# Designing a minibinder against Spt4

The target is transcription elongation factor Spt4 from a Thermoprotei archaeon.

Target sequence: MPRREPLSSFLACRRCKALFSVPQKSEEPIRCPYCGSTDVSDDWEGLVIIADVNSLIAQRLNIKRPGYYAIKVR

Starting binder sequence: MKVIIIVIYNNMSEEELREFGRYIGRTFLEEGLAKSASFDFYDDGWLEVTLIDAKTGSEVIFMPRDKDKLLN

Computed backbone of the complex, before any changes:
Amino acid sequence: MPRREPLSSFLACRRCKALFSVPQKSEEPIRCPYCGSTDVSDDWEGLVIIADVNSLIAQRLNIKRPGYYAIKVR
Amino acid sequence: MKVIIIVIYNNMSEEELREFGRYIGRTFLEEGLAKSASFDFYDDGWLEVTLIDAKTGSEVIFMPRDKDKLLN
Repeated sequence: MPRREPLSSFLACRRCKALFSVPQKSEEPIRCPYCGSTDVSDDWEGLVIIADVNSLIAQRLNIKRPGYYAIKVR
Repeated sequence: MKVIIIVIYNNMSEEELREFGRYIGRTFLEEGLAKSASFDFYDDGWLEVTLIDAKTGSEVIFMPRDKDKLLN
């Protein structure tokens, strides 16, 4: 059963660090679904999970949407 | 405004993971952003740092290992 649980297949945005999967339905350019950047990478390391963007920690990290974020993106 | 610098390495040793956990926990607790920090070591030798946000009580989770370790 394919799922999005395997994080090794996710891409990371170099601009906002968001981790996301790419749907295979379209041949459109890959874009970060959060900030719109095309500067994405499969070479990322570390994970931060943000559930509540009203939290002080999310605000300090400048994270504006709930989600999974990479600590380091190359 | 203070700068929080988060640095991770590929294949961090257990000692480096412990130092990362102490740094993240101390940093967010001392800044008043977290009200608690807890650490879980896994059998694969990686670290999960869980912070409880001081305002909302929500969890923020840091996992410093590379993506291959996070899935196994």

All structures and binding outcomes here are computed predictions, not laboratory measurements.

## Mutant 1: aspartate 53 to glutamate, aspartate 66 to glycine, lysine 67 to alanine

What happens when one binder side chain grows and two shrink?

Result: Computed binding goes down sharply, with no reliable pose. In the working design, Asp53 hydrogen-bonds to the backbone of target Leu56 and Ile57, while Lys67 lies against target Ser8 and Trp44. Glutamate may overshoot and alanine fall short, but their effects cannot be separated.

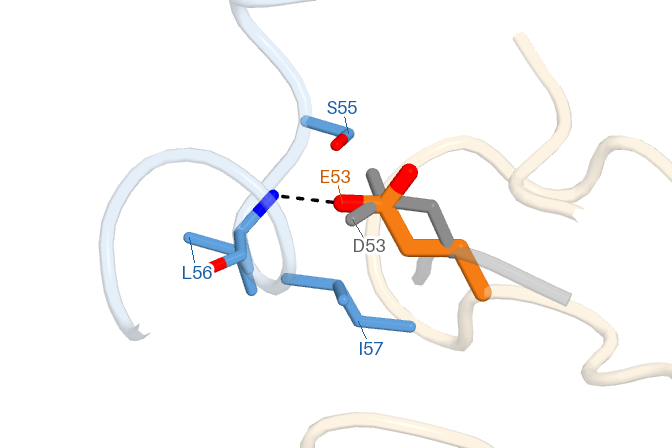
Binder aspartate 53 (gray) to glutamate (orange), with target Ser55, Leu56 and Ile57 (blue). Throughout, dashed lines are the polar contacts of just the one model drawn; some don't hold up in repeat predictions, and the text doesn't count them.

## Mutant 2: isoleucine 8 to glutamate, asparagine 10 to tyrosine, serine 58 to arginine

How does the binder take two new charges and a ring?

Result: The set is predicted to weaken binding, and its placement is uncertain. Binder Ile8 rests on target Glu45, Ile71 and Lys72, so glutamate may sacrifice nonpolar contact and repel Glu45.

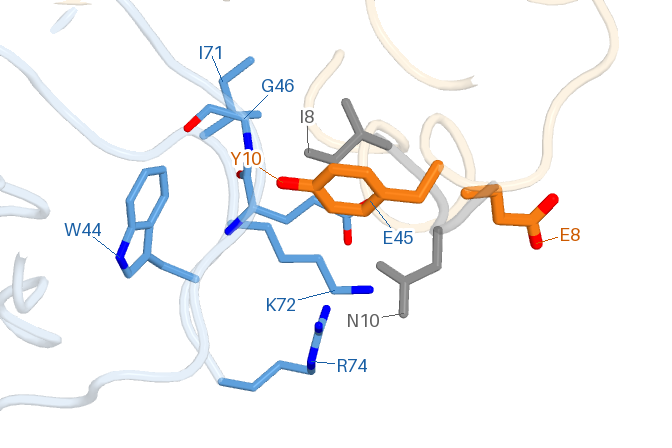
Isoleucine 8 to glutamate and asparagine 10 to tyrosine, overlaid on the earlier pose near target Glu45, Ile71 and Lys72.

## Mutant 3: threonine 56 to valine

What if a hydroxyl in a binder loop becomes a methyl?

Result: This is computed to be highly unfavorable, leaving no dependable pose. Binder Thr56 meets the target's polar loop at Asp52, Asn54 and Ser55. Valine has nearly the same shape, which suggests that the hydroxyl matters.

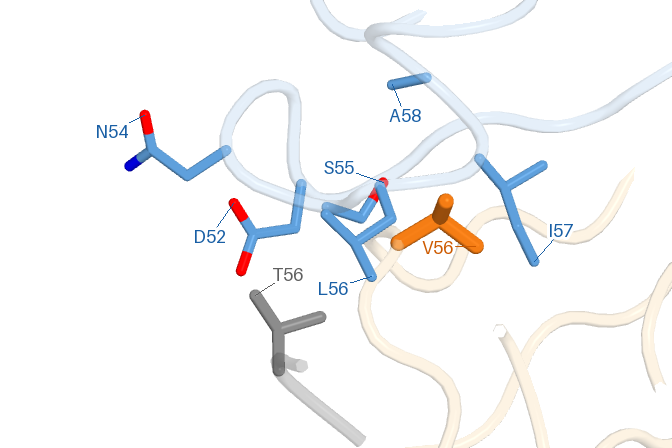
Threonine 56 to valine, overlaid on the earlier pose near target Asp52, Asn54 and Ser55.

## Mutant 4: asparagine 10 to aspartate, lysine 55 to leucine, isoleucine 61 to threonine

How do two loop substitutions combine with one in the binder's third strand?

Result: Computed binding drops steeply, and the new contacts are unresolved. Binder Asn10, Lys55 and Ile61 meet target Glu45, Leu56 and Ile49, respectively. Placing aspartate near that glutamate is one possible cost.

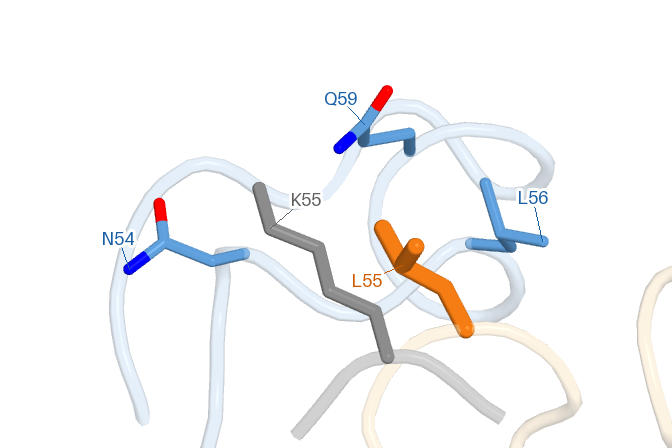
Lysine 55 to leucine, with target Asn54, Leu56 and Gln59.

## Mutant 5: phenylalanine 62 to tyrosine

What does one added hydroxyl do on the third strand?

Result: It is predicted to weaken binding greatly, with no clear docking. Binder Phe62 sits against target Val48, whose nonpolar side chain probably leaves the hydroxyl without a hydrogen-bond partner.

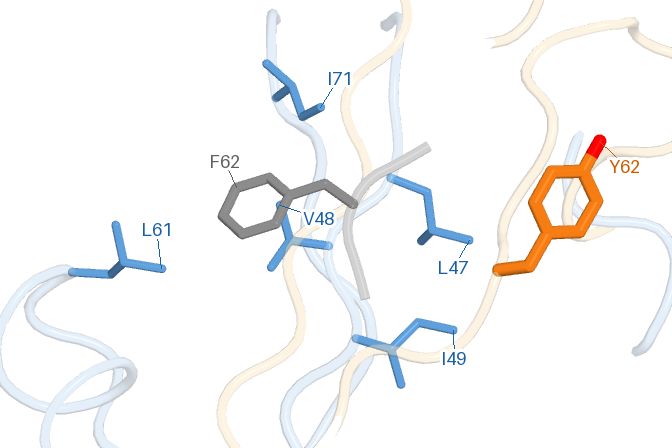
Phenylalanine 62 to tyrosine, overlaid on the earlier pose near target Val48, Leu61 and Ile71.

## Mutant 6: leucine 51 to asparagine, valine 60 to phenylalanine, leucine 70 to glutamine

What if two leucines turn polar while a valine grows?

Result: A much weaker binder is expected, its position unsettled. Binder Leu51 and Val60 cover target Ile57, and binder Leu70 covers target Leu47. Amides probably suit these greasy surfaces poorly, and the ring may crowd them.

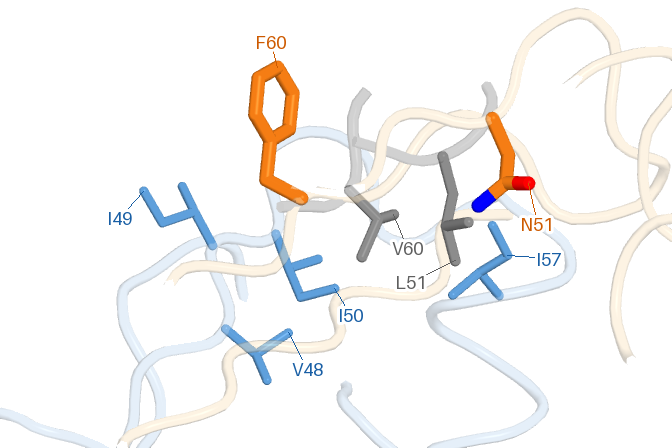
Valine 60 to phenylalanine and leucine 51 to asparagine, overlaid on the earlier pose near target Ile50 and Ile57.

## Mutant 7: tyrosine 9 to proline, asparagine 10 to aspartate, serine 58 to threonine

How does a stiffer, more acidic loop fare alongside a small strand substitution?

Result: Computed binding falls a long way, without a trustworthy pose. Binder Asn10 has a backbone hydrogen bond to target Glu45. Proline next door may distort it, and aspartate may add repulsion.

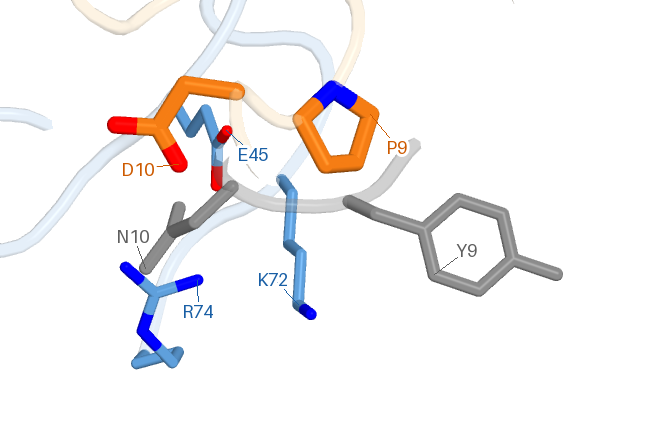
Tyrosine 9 to proline and asparagine 10 to aspartate, overlaid on the earlier pose near target Glu45 and Lys72.

## Mutant 8: lysine 2 to glutamine, leucine 51 to methionine, lysine 55 to methionine

What comes of three flexible, uncharged replacements?

Result: They are computed to be very unfavorable, and no firm complex emerges. The original residues meet a target helix at Arg60, Ile57 and Leu56, respectively. These contacts do not reveal which substitution is responsible.

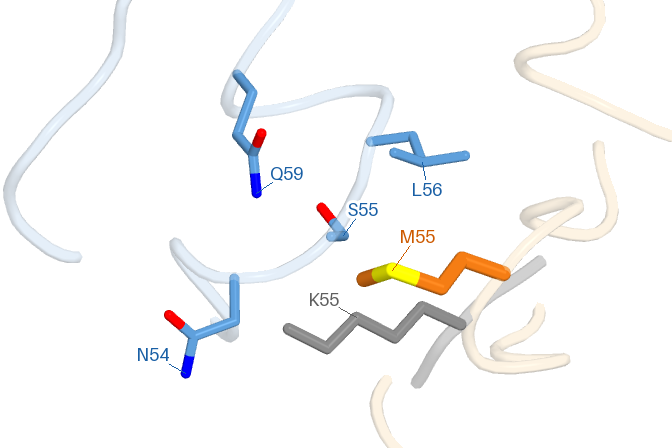
Lysine 55 to methionine, with target Asn54, Leu56 and Gln59.

## Mutant 9: aspartate 53 to histidine

What if a ring replaces this acid on the second strand?

Result: Computed binding goes down heavily, and the pose becomes doubtful. Binder Asp53 appears to cap the target helix beginning at Leu56, where exposed backbone amides welcome a negative charge. Histidine probably cannot reproduce that fit.

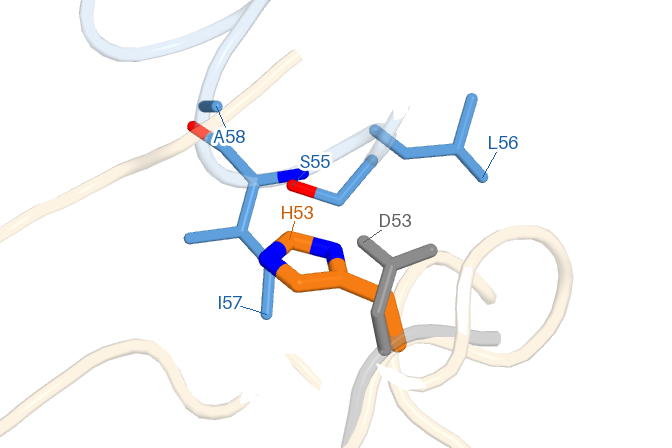
Aspartate 53 to histidine, overlaid on the earlier pose near target Leu56 and Ile57.

## Mutant 10: phenylalanine 20 to tyrosine, phenylalanine 62 to tyrosine, proline 64 to serine

How does the binder respond to three new hydroxyls?

Result: They are predicted to weaken binding severely, with no reliable placement. Binder Phe20 and Pro64 have little or no target contact. Tyr62, replacing the ring on target Val48, could be enough to explain the loss, given mutant 5.

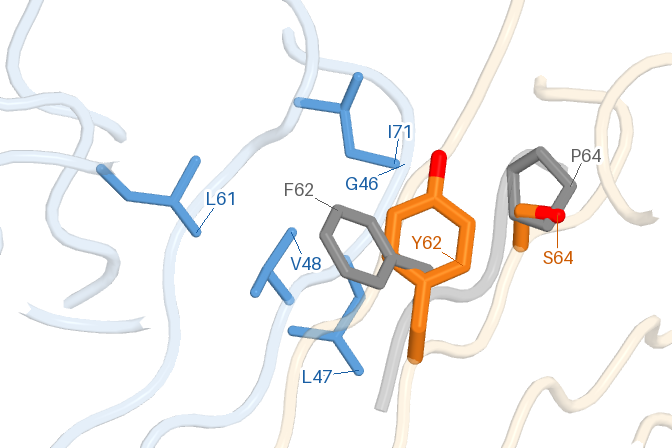
Phenylalanine 62 to tyrosine and proline 64 to serine, overlaid on the earlier pose near target Gly46, Val48 and Ile71.

## Mutant 11: leucine 51 to lysine, glutamate 59 to arginine, methionine 63 to glutamine

What if the binder's strands become more polar and positive?

Result: This mutant is expected to bind far more weakly and cannot be placed with confidence. Binder Leu51 and Met63 lie on target Ile57 and Leu47, so lost hydrophobic contact is a plausible cause.

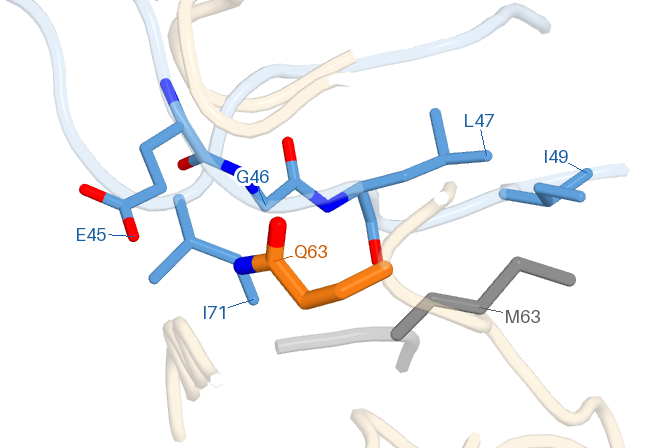
Methionine 63 to glutamine, overlaid on the earlier pose near target Leu47 and Ile49.

## Mutant 12: isoleucine 61 to threonine

How does this strand substitution behave alone?

Result: Computed binding goes up sharply, and this becomes the working design. Like isoleucine, binder Thr61 lies against target Ile49 and pairs with it backbone to backbone. Both are beta-branched residues suited to strands, and the unchanged contacts do not explain the gain. Mutant 4's loss evidently involves its other substitutions.

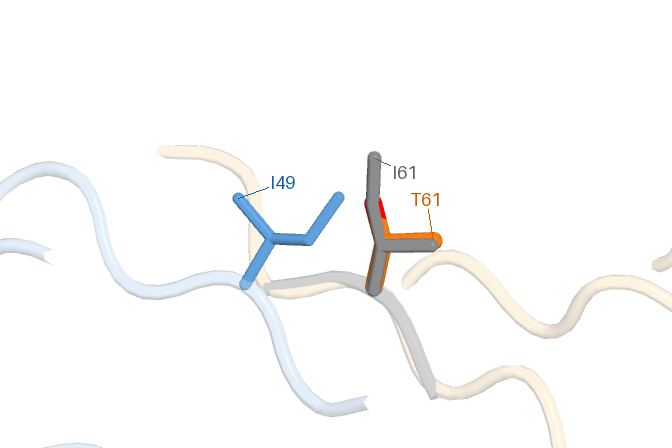
Isoleucine 61 to threonine, with target Ile49.

## Mutant 13: tyrosine 9 to glutamate, methionine 63 to glutamine, arginine 65 to alanine

What do more negative loops and a more polar strand bring?

Result: The combination is computed to be strongly unfavorable, with no settled pose. Binder Tyr9 and Arg65 only graze the target, so suspicion falls on losing Met63 against target Leu47, though that substitution is not isolated.

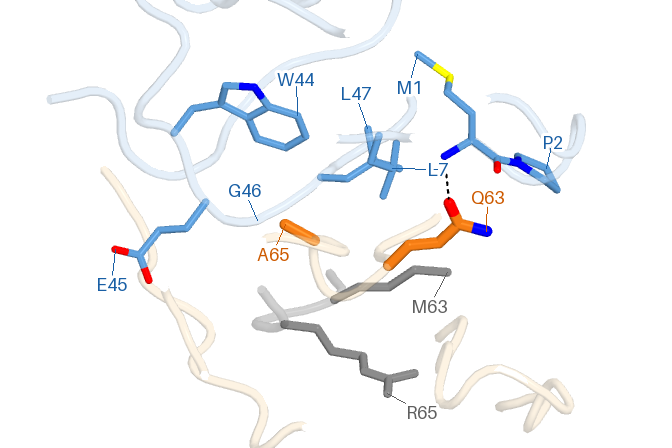
Methionine 63 to glutamine and arginine 65 to alanine, with target Glu45, Gly46 and Leu47.

## Mutant 14: isoleucine 6 to asparagine, aspartate 53 to tyrosine, asparagine 72 to aspartate

What if a ring enters the second strand while both ends of the binder change?

Result: Computed binding plunges, and the docking is unclear. Binder Ile6 and Asn72 merely brush target Ile71 and Pro6, making the loss of the Asp53 helix cap the likelier cause.

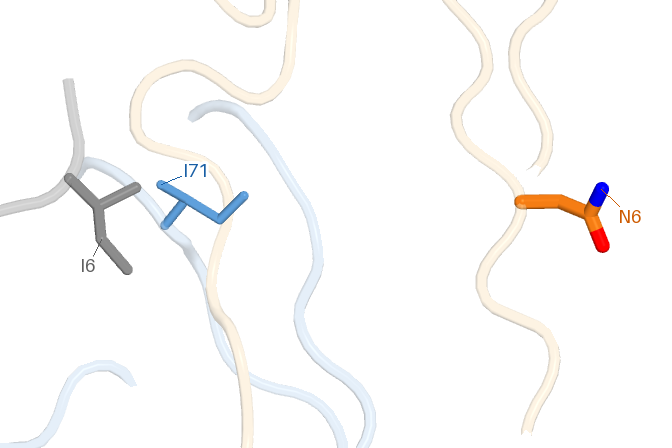
Isoleucine 6 to asparagine, overlaid on the earlier pose near target Ile71.

## Mutant 15: isoleucine 4 to glutamate, aspartate 53 to tryptophan, threonine 61 to phenylalanine

How do two large aromatics and a loop acid fare?

Result: A far weaker binder is predicted, with unresolved contacts. Binder Ile4 touches target Arg60, which glutamate might attract. However, tryptophan removes the capping carboxylate, and phenylalanine may crowd target Ile49.

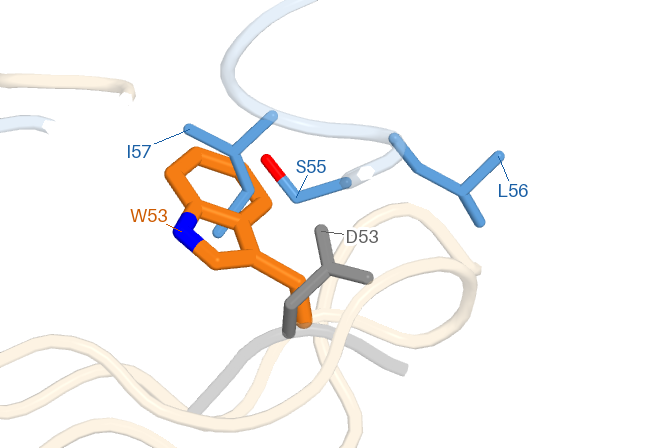
Aspartate 53 to tryptophan, overlaid on the earlier pose near target Leu56 and Ile57.

## Mutant 16: aspartate 53 to glycine, methionine 63 to asparagine, proline 64 to arginine

What follows from smaller strand residues and a freer backbone?

Result: Computed binding goes down greatly, leaving no convincing pose. Glycine has no side chain to cap the target helix, and asparagine probably covers target Leu47 less well than methionine does.

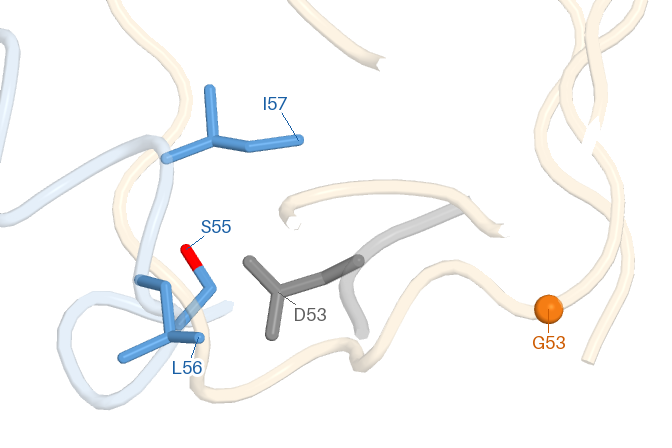
Aspartate 53 to glycine, overlaid on the earlier pose near target Leu56 and Ile57.

## Mutant 17: methionine 1 to glutamine, isoleucine 8 to valine, arginine 65 to isoleucine

What happens when three binder loop residues change together?

Result: They are predicted to strengthen binding and join Thr61 in the working design. Binder Gln1 touches target Arg60 as methionine does. Val8 stays against target Glu45, Ile71 and Lys72 but loses a backbone hydrogen bond to Lys72. Ile65 pairs with the backbone of target Gly46, which Arg65 only skims in the preceding design. That may extend the strand pairing, though the credit belongs to the set.

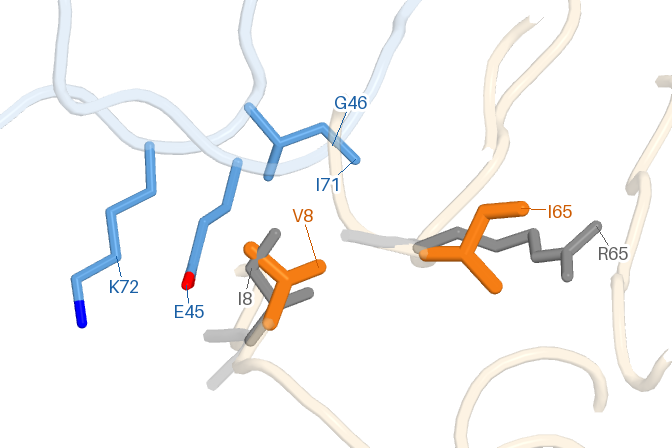
Isoleucine 8 to valine and arginine 65 to isoleucine, with target Glu45, Gly46, Ile71 and Lys72.

## Mutant 18: aspartate 53 to tyrosine

How does this aromatic substitution behave alone?

Result: It is computed to be highly unfavorable, with no dependable placement. As with histidine, the likely cost is losing aspartate's hydrogen bonds to target Leu56 and Ile57.

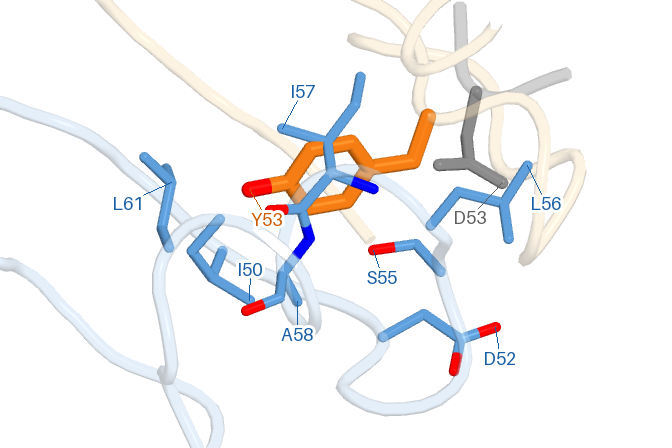
Aspartate 53 to tyrosine, overlaid on the earlier pose near target Ser55, Leu56 and Ile57.

## Mutant 19: threonine 61 to isoleucine, aspartate 66 to serine, aspartate 68 to arginine

What if isoleucine returns while two acids leave?

Result: Computed binding goes up, and this becomes the working design. Binder Arg68, in the second helix, forms a salt bridge with target Asp43, whereas aspartate only brushes target Ser8. Ser66 meets target Glu45, where Asp66 has no steady contact, and Ile61 keeps threonine's contacts with target Ile49. Elsewhere, binder Val8, Asn10 and Leu70 gain contacts with target Gly46, Glu45 and Ser8. Better charge matching with the target's acidic loop plausibly explains the gain, but no substitution is isolated.

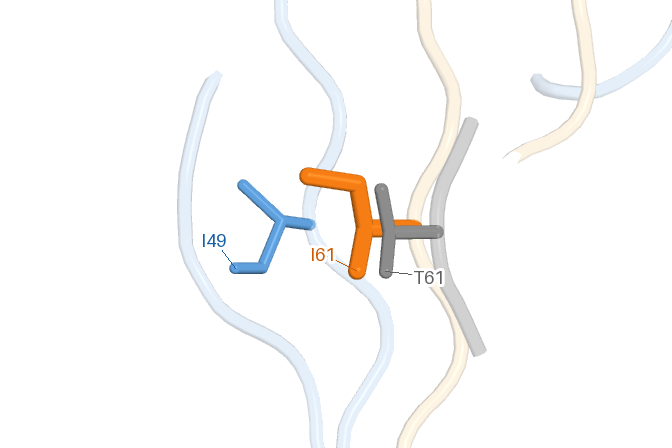
Threonine 61 to isoleucine, with target Ile49.

## The resulting design

Mutant 19 is the best overall and is expected to be a much stronger binder than the start. It carries Gln1, Val8, Ile65, Ser66 and Arg68, with position 61 back at isoleucine.

Final binder sequence: QKVIIIVVYNNMSEEELREFGRYIGRTFLEEGLAKSASFDFYDDGWLEVTLIDAKTGSEVIFMPISKRKLLN

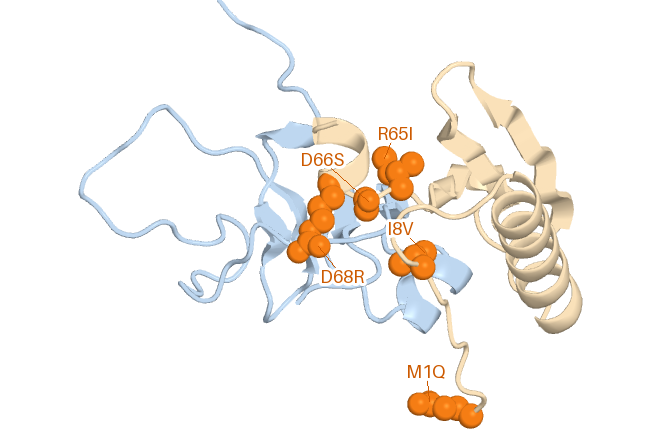
The final complex, with the target pale blue, the binder pale orange and side chains that differ from the start as orange spheres.

## What Spt4 wants from a binder

The predictions most clearly favor three binder residues, each tested alone: Asp53 to cap the target helix at Leu56 and Ile57, Thr56 beside the target's polar loop, and Phe62 on target Val48. They disfavor replacing that aspartate, removing the threonine's hydroxyl or adding one to the phenylalanine.

The favored designs also pair binder positions 61 and 63, and in the best case 65, with the target backbone at Ile49, Leu47 and Gly46. Position 61 accommodates beta-branched threonine or isoleucine, with threonine preferred in the only direct comparison.

Evidence from combined substitutions is less certain. It favors nonpolar side chains at binder positions 8, 51, 60, 63 and 70, without extra bulk at 60. Near target Asp43 and Glu45, the predictions favor neutral residues at binder positions 10 and 66 and a positive one at 68, with acids avoided at all three.